A nanobody against a DUF6894 family protein

The target is a DUF6894 family protein from Mesorhizobium liriopis, and the sequence shown may be one domain of it. The binder is a nanobody (VHH) of 126 residues.

Target: MPRYFFSEFFNGGRVIDDVGKECASDADARREAVEALVPAALKANADLAGKGAYSIHVTDETGRVLFIATLSVFPLDQETTNA

Starting design: QVQLQESGGGLVQAGGSLRLSCAASGNTIDDYAFGWYRQAPGKERELVASISPTDIARYADSVKGRFTISRDNAKNTVYLQMNSLKPEDTAVYYCAAKNFYEVSIGPNGRELYPYWGQGTQVTVSS

Predicted starting complex, target first:
């Protein structure tokens, strides 16, 4: 089965997936990323200190980015970001 | 920066189980990814499992289905549950960590783990 890599990006930080996981197809890899997105994003924002975007980038063995799944929170009012 | 100390290694019969612990100090682990590496005599060090700050885990093919990596941020500890152990699992096991916001680029363009424990010996007898 083809191997896919699921790297994480959160508020300027990242974890590159150098191991990968075998999936039957691009569609299966996409489903894996989408299914992981919300639980992982909630853990990435556990402190809930403000705003951010959490993304999973799915790449193939050549390093080509196939798709990106993203959950974002954008404050629209400055009062919600002031300490 | 974080200091890592492994424990839980030892001698075990083939088919048995061990649980390794990696206790972190000097920082909380919430923003750290972890890897368990192993090195057998005469072989190069290899990554066997990794876990991201968001609990996304990955496994080398040689241990998939037998090993489970997990983290407990409240205890500042990462674990490797090793089941169905084989003699070829005999190695020194190392815990390694990288901060989510730090970028370290190694040879071949892969990210490196800058923080390492001292290792714990696992010996699997037949």
């Amino acid at each position: 089965m083809p191997r896919y890599f699921f790297s994480e990006f959160f508020n300027g930080g990242r974890v590159i997936d150098d191991v990968g996981k075998e999936c039957a197809s691009d569609a299966d890899a996409r489903r894996e990323a989408v299914e992981a997105l919300v639980p992982a994003a909630l853990k990435a924002n556990a402190d809930l200190a403000g705003k951010g975007a959490y993304s999973i980038h799915v790449t193939d063995e050549t390093g080509r980015v196939l798709f990106i799944a993203t959950l974002s929170v954008f404050p629209l009012d400055q009062e919600t970001t002031n300490a | 920066q974080v200091q890592l100390q492994e424990s839980g290694g030892g001698l075990v019969q083939a088919g048995g189980s061990l649980r390794l612990s990696c206790a972190a100090s000097g920082n909380t682990i919430d923003d750290y990814a972890f890897g368990w590496y192993r090195q057998a005599p005469g072989k190069e060090r290899e990554l066997v499992a990794s876990i991201s700050p968001t609990d996304i885990a990955r496994y080398a093919d040689s241990v998939k289905g037998r090993f489970t990596i997990s983290r407990d941020n409240a205890k500042n500890t990462v674990y490797l549950q090793m089941n169905s152990l084989k003699p070829e699992d005999t190695a020194v096991y190392y815990c390694a960590a990288k901060n989510f916001y730090e970028v370290s680029i190694g040879p071949n363009g892969r990210e490196l783990y800058p923080y390492w424990g001292q290792g714990t010996q696992v010996t699997v007898s037949s």

The starting design meets the target mainly through CDR2 and CDR3, with residues numbered sequentially along each chain. In CDR2, S52 and T54 hydrogen-bond to E8 on a target strand, D55 pairs with K43 on a target helix, and R58 forms a salt bridge with D17 in a target loop. In CDR3, F100 and Y101 cover the target from F9 to V15, while E111 pairs with target R14. Framework residues L47 and D61 reach target V19 and R3, respectively.

All structures and outcomes here are computed, reflecting how a model rates the predicted interface rather than any measurement. Each round changes the binder and compares it with the reference, the best design so far, which at first is the starting design.

1. The change is R58Y, in CDR2, where the arginine lies against target F6, V19 and K21 and forms its salt bridge with D17. The variant ranks far worse, and the model cannot place it with confidence. Tyrosine offers a broad surface but no positive charge, and its rigid ring probably cannot follow the arginine's path to the aspartate.

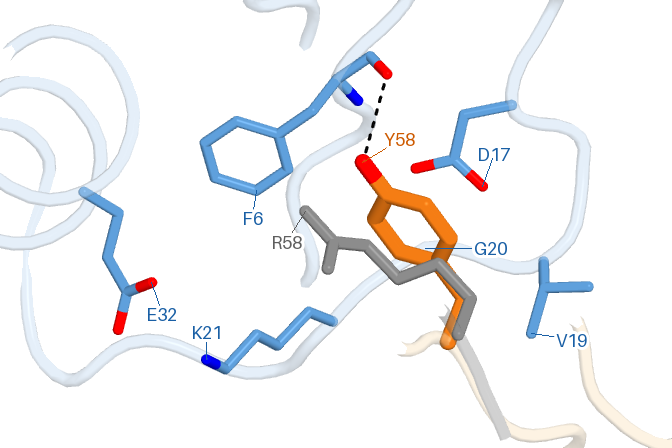
R58Y is shown with target F6, D17, V19 and K21, with the old side chain in gray, the new one in orange and target residues in blue. The close-ups each come from a single predicted structure, whose polar contacts are dashed; the discussion ignores those that don't recur across predictions.

2. R58Y+R110K combines the same tyrosine with a change in CDR3, where R110 rests against target D18. This design also scores far below the reference and has no reliable placement. Since R58Y alone does as much, the round says little about lysine at 110.

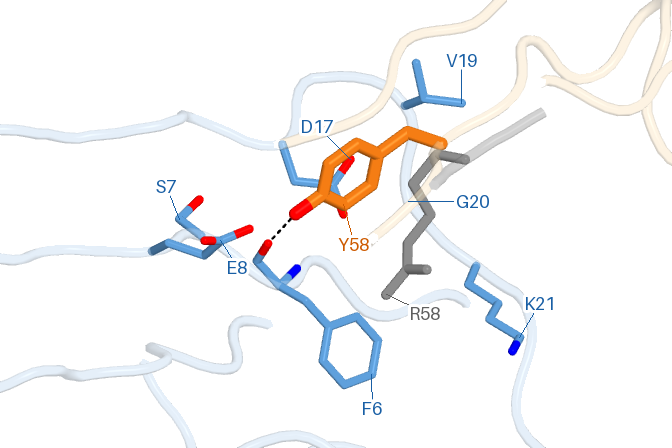
R58Y is shown near target F6, E8, D17 and V19.

3. T54S removes a methyl group from CDR2. The threonine hydrogen-bonds to target E8 and nestles among target A40, K43, A44 and Y54. The design ranks worse. Serine keeps the hydrogen bond but of the other contacts retains only A40, and a new contact between binder Y101 and target F10 does not compensate. The methyl group appears to fill useful space between the target's strands and helix.

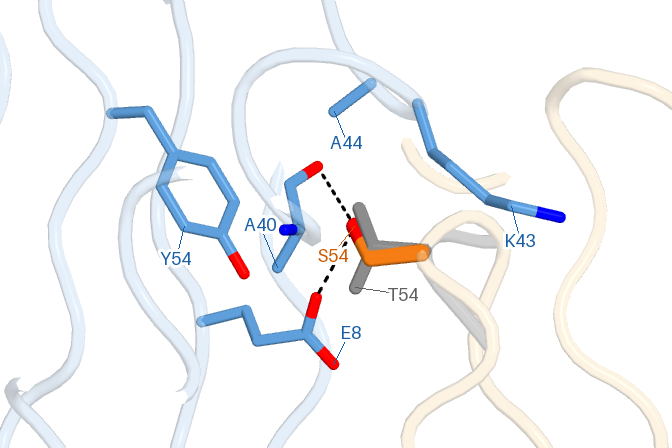
T54S is shown with target E8, A40, K43, A44 and Y54.

4. T54V+F100L replaces that threonine's hydroxyl with a methyl and exchanges the CDR3 ring for leucine. F100 touches target F9, F10, G13, R14 and V15, and its backbone hydrogen-bonds to that of R14. The pair scores below the reference. V54 stays against the helix and, like binder P53, picks up target F10, but it cannot hydrogen-bond to E8. L100 keeps the backbone bond while its packing shrinks to F10 and G13. Either loss could explain the result.

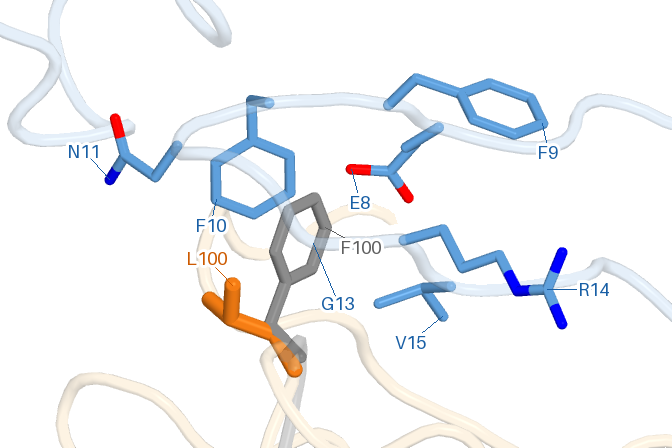
F100L is shown beside target F9, F10, G13, R14 and V15.

5. I56A+F100G shortens the CDR2 isoleucine, which touches target E8 and A40, and removes the side chain that covers target F10 and its neighbours. The result ranks far worse, with no dependable model of the complex. Both changes strip away nonpolar surface, and glycine may also loosen CDR3, but their shares cannot be separated.

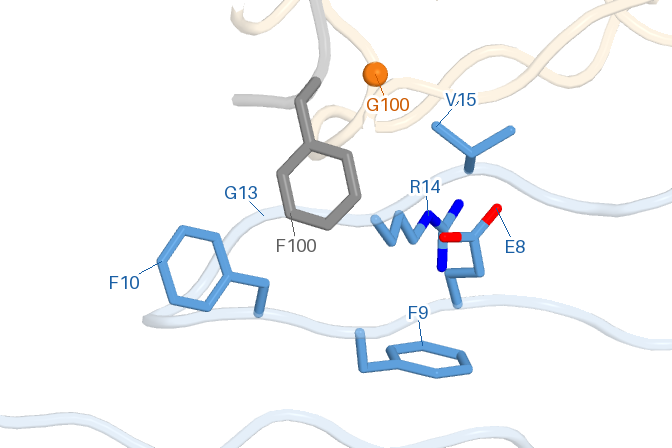
F100G is shown near target F10, G13, R14 and V15, with the variant laid onto the earlier design's pose.

6. Y101Q alters the CDR3 tyrosine that lies over the target's turn at N11, G12 and G13. The variant ranks better and becomes the reference. Glutamine hydrogen-bonds to the backbone of N11. Nearby, binder P53 gains target F10, and binder F100 trades target V15 for N11. A glycine-rich turn offers exposed backbone and little side-chain surface, so a flexible amide plausibly suits it better than a ring.

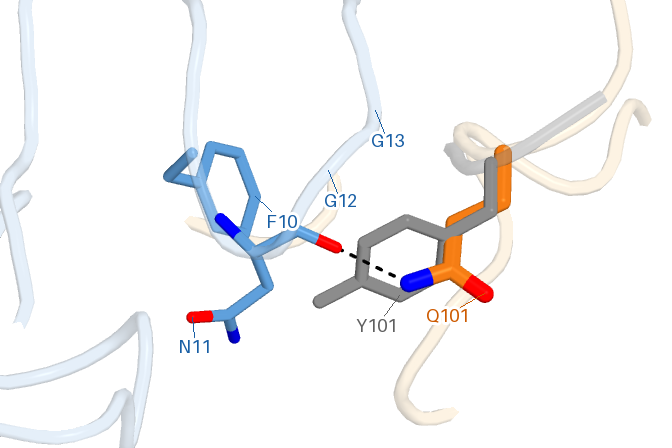
Y101Q is shown with target F10, N11, G12 and G13.

7. T54V+G109R is made on this new reference, where T54 bonds to target E8 and touches F10 and the helix, and G109 in CDR3 has no lasting contact. The design scores below the reference. Valine keeps the packing and adds target Y54 but forfeits the hydrogen bond, while R109 finds no steady partner. Binder R58 lets go of target K21 and gains a salt bridge with E8 and a bond to the F6 backbone. The missing hydroxyl is a likely cost, as in round 4, although replacing the glycine may also matter.

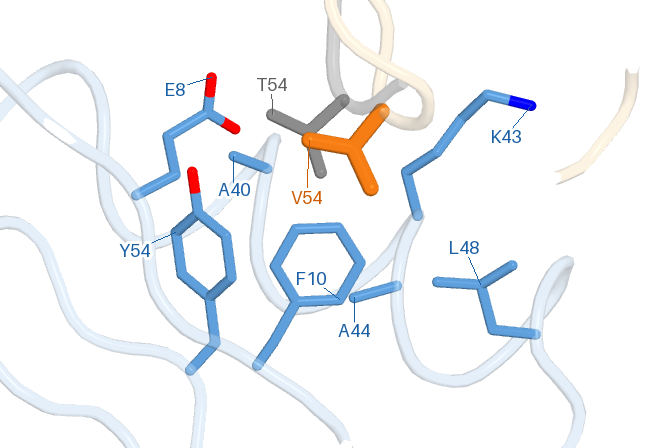
T54V is shown among target E8, F10, A40, K43, A44 and Y54.

8. P53R+T54S changes adjacent CDR2 residues: the proline that sits against target F10 and V15, and the threonine bonded to E8. It ranks far worse, and the binder's position becomes uncertain. Serine alone cost less in round 3, though on an earlier reference. This suggests that a long, charged side chain fits poorly on the nonpolar patch, or that the loop needs proline's rigidity.

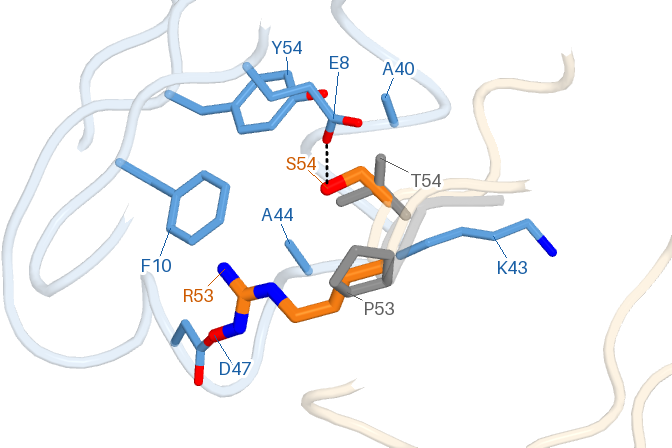
P53R+T54S is shown near target E8, F10, A40, K43 and A44.

9. I105L swaps isomers at a CDR3 position that only grazes target R14. The design ranks level with the reference and is not kept. Leucine brushes R14 just as lightly, and binder L47 picks up target V19, a contact that comes and goes between models. The branching of this peripheral side chain seems to matter little.

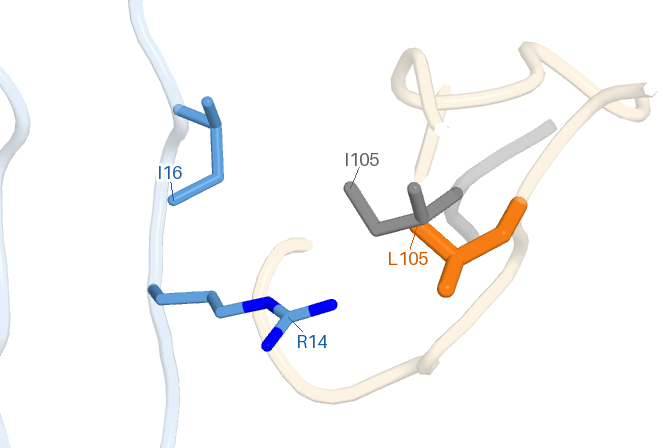
I105L is shown with target R14 and I16.

10. R58S shortens the arginine that now spans target F6, D17, V19, G20 and K21. The variant scores far below the reference. Serine reaches only V19, which binder L47 also touches, and the salt bridge with D17 is gone. A small polar residue apparently supplies neither the reach nor the charge that this loop calls for.

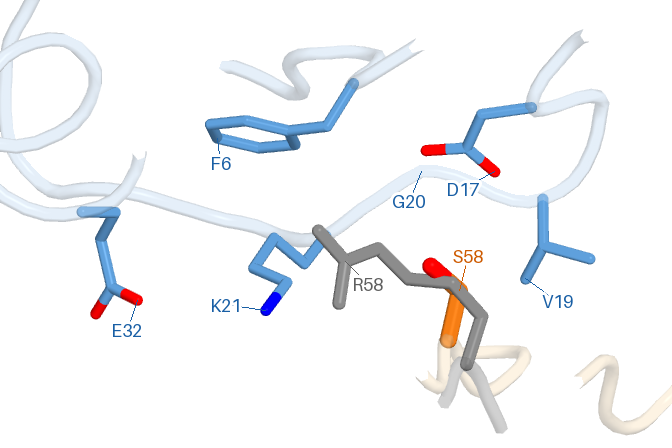
R58S is shown facing target F6, D17, V19, G20 and K21.

11. R58K+F100L puts another cation at that site and replaces the ring that touches target F10, N11 and G13. The combination ranks far worse. Lysine still contacts F6, D17 and V19 but forms no salt bridge. Leucine retains only F10 and loses the backbone bond to R14, while binder Q101 and P53 lose their holds on N11 and F10. Positive charge alone may be insufficient at 58, but with both sites disturbed the blame cannot be assigned.

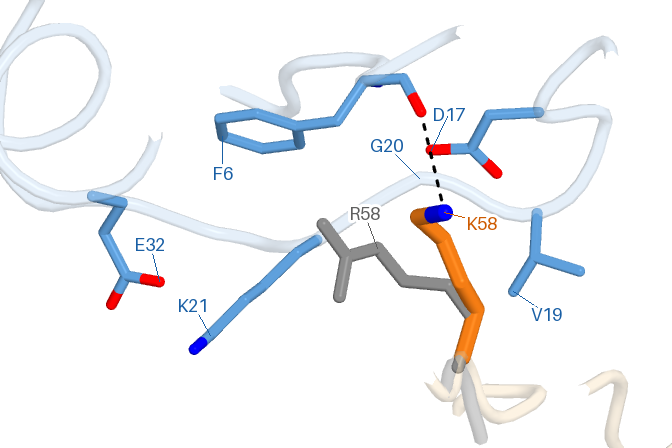
R58K is shown with target F6, D17, V19, G20 and K21.

12. D55E lengthens the CDR2 acid that forms a salt bridge with target K43. The ranking is essentially unchanged, so the reference keeps aspartate. Glutamate makes the same contact and the same bridge, probably because the flexible lysine can meet a carboxylate at either distance.

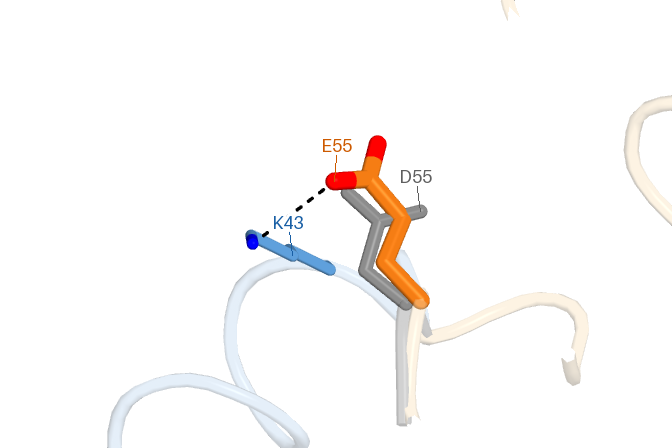
D55E is shown beside target K43.

13. R58P+G109T replaces the arginine paired with target D17 and the CDR3 glycine that has no steady partner. The design scores far below the reference, and no convincing complex emerges. Proline removes the charge, the reach and a backbone NH. That fits the other results at 58, although a contribution from T109 cannot be excluded.

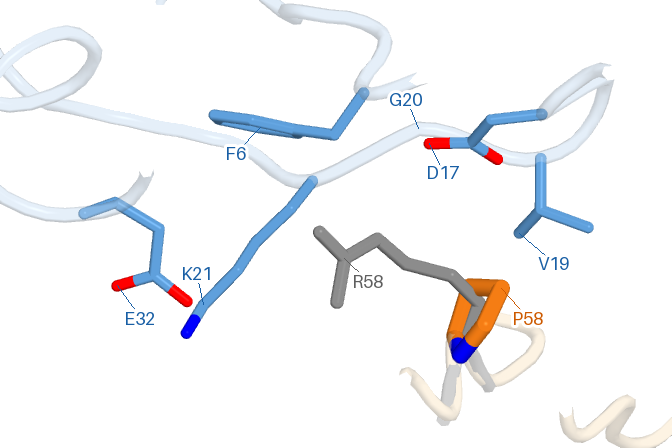
R58P is shown near target F6, D17, V19 and K21, with the variant laid onto the earlier design's pose.

14. S52N enlarges the CDR2 serine that hydrogen-bonds to target E8 and touches V15. It ranks far worse, leaving the model unsure where the binder sits. Asparagine can also donate a hydrogen bond, so the likely difficulty is size or geometry in the space between the two target strands.

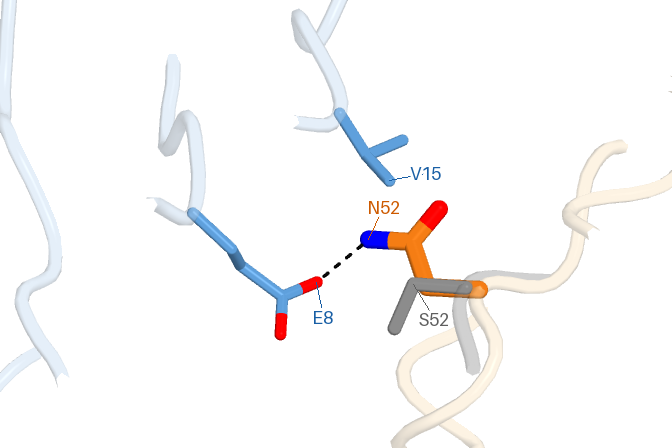
S52N is shown with target E8 and V15.

15. S52Q places a longer amide at the same site beside target E8 and V15. This variant too scores far below the reference, without a trustworthy placement. Extra length and flexibility bring no rescue, and the two amides together suggest room for only a small side chain.

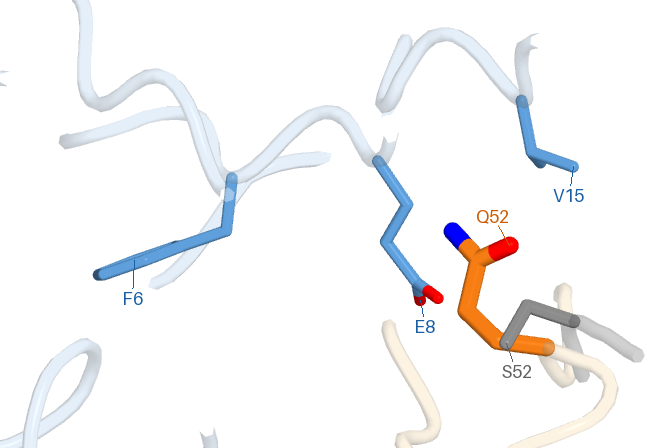
S52Q is shown with target F6, E8 and V15.

16. F100Y+S104I makes two changes in CDR3. F100 lies against target F10, N11 and G13 and shares a backbone hydrogen bond with R14, whereas S104 has no regular contact. The design ranks better, and both changes pass into the reference. Tyrosine preserves the ring's contacts and adds a hydrogen bond to N11, while I104 stays clear of the target. The new bond is the more evident explanation, though this round alone cannot separate the two.

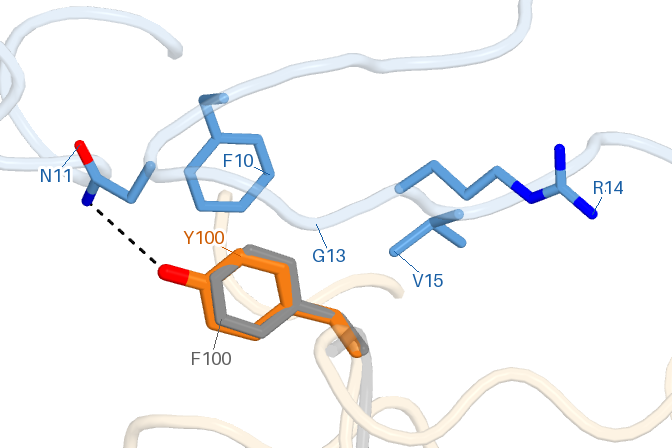
F100Y is shown with target F10, N11, G13, R14 and V15.

17. R110N replaces the CDR3 arginine that leans on target D18. The variant scores about even with the reference and is not carried forward. Asparagine makes no persistent contact, so the arginine's touch on D18, which is not modelled as a salt bridge, seems to contribute little.

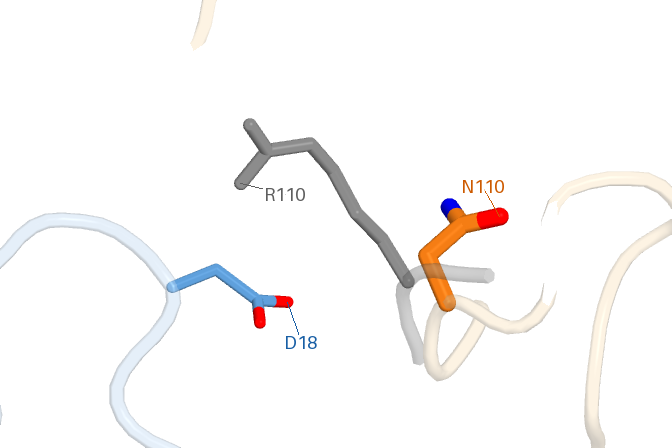
R110N is shown near target D18.

18. Y100F removes the hydroxyl that bonds to target N11 and leaves binder I104 in place. The design ranks worse. Phenylalanine keeps the ring contacts and the backbone bond and also rests against R14, but the N11 hydrogen bond disappears, and binder R58 loses target F6. This isolates the hydroxyl as useful and supports a role for tyrosine in the gain of round 16.

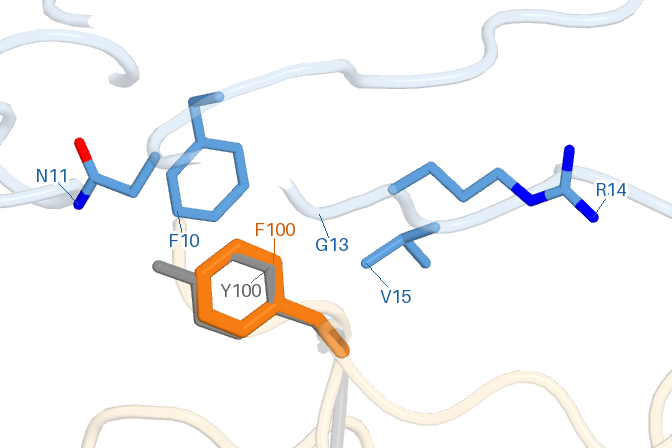
Y100F is shown with target F10, N11, G13, R14 and V15.

19. T54N+D55N puts amides in place of the threonine between target E8 and the helix and the aspartate paired with K43. The pair scores far below the reference. N54 keeps the E8 bond and adds one to the backbone of A44, but no longer lies against K43. Neutral N55 loses the salt bridge and scarcely reaches the lysine. Binder R58 also loses its packing against D17, and binder Y100 its bond to N11. The missing charge is a plausible cause, but neither change is tested alone.

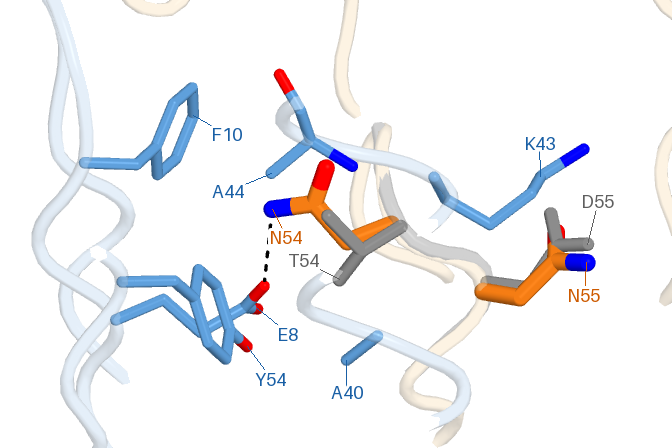
T54N+D55N is shown among target E8, F10, A40, K43, A44 and Y54.

The best design overall is the one from round 16, carrying F100Y+Y101Q+S104I. It ranks far better than the starting design, and its interface is predicted with moderate confidence.

Final design: QVQLQESGGGLVQAGGSLRLSCAASGNTIDDYAFGWYRQAPGKERELVASISPTDIARYADSVKGRFTISRDNAKNTVYLQMNSLKPEDTAVYYCAAKNYQEVIIGPNGRELYPYWGQGTQVTVSS

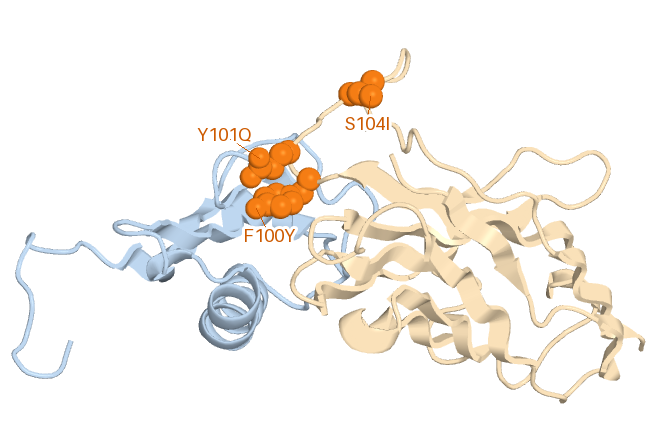
The final complex is shown with the target in pale blue, the binder in pale orange and the side chains that differ from the start as orange spheres.

For this target, the predictions favor a CDR2 closely fitted to the strands and helix. Binder position 58 calls for arginine, stretched across target F6 and V19 to pair with D17, and every design that replaces it ranks far worse. Position 52 favors a small hydroxyl side chain directed at target E8. Position 54 favors threonine, which both bonds to E8 and fills the space beside the helix. At 55, either acid serves target K43. Binder P53 and I56 provide nonpolar contact and appear worth keeping, though each is changed only alongside another residue.

In CDR3, the predictions favor side chains that answer the polar groups of the target's turn: tyrosine at 100, with its ring on F10 and its hydroxyl bonded to N11, and glutamine at 101, reaching the N11 backbone. Positions 105 and 110 tolerate the changes tried, the value of I104 is unresolved, and the salt bridges from binder D61 and E111 are untested. The changes to avoid are amides at 52, replacing the arginine at 58 and trimming the threonine at 54. On the less direct evidence of paired changes, the predictions also disfavor losing the hydroxyl at 54, the charge at 55 or the ring at 100.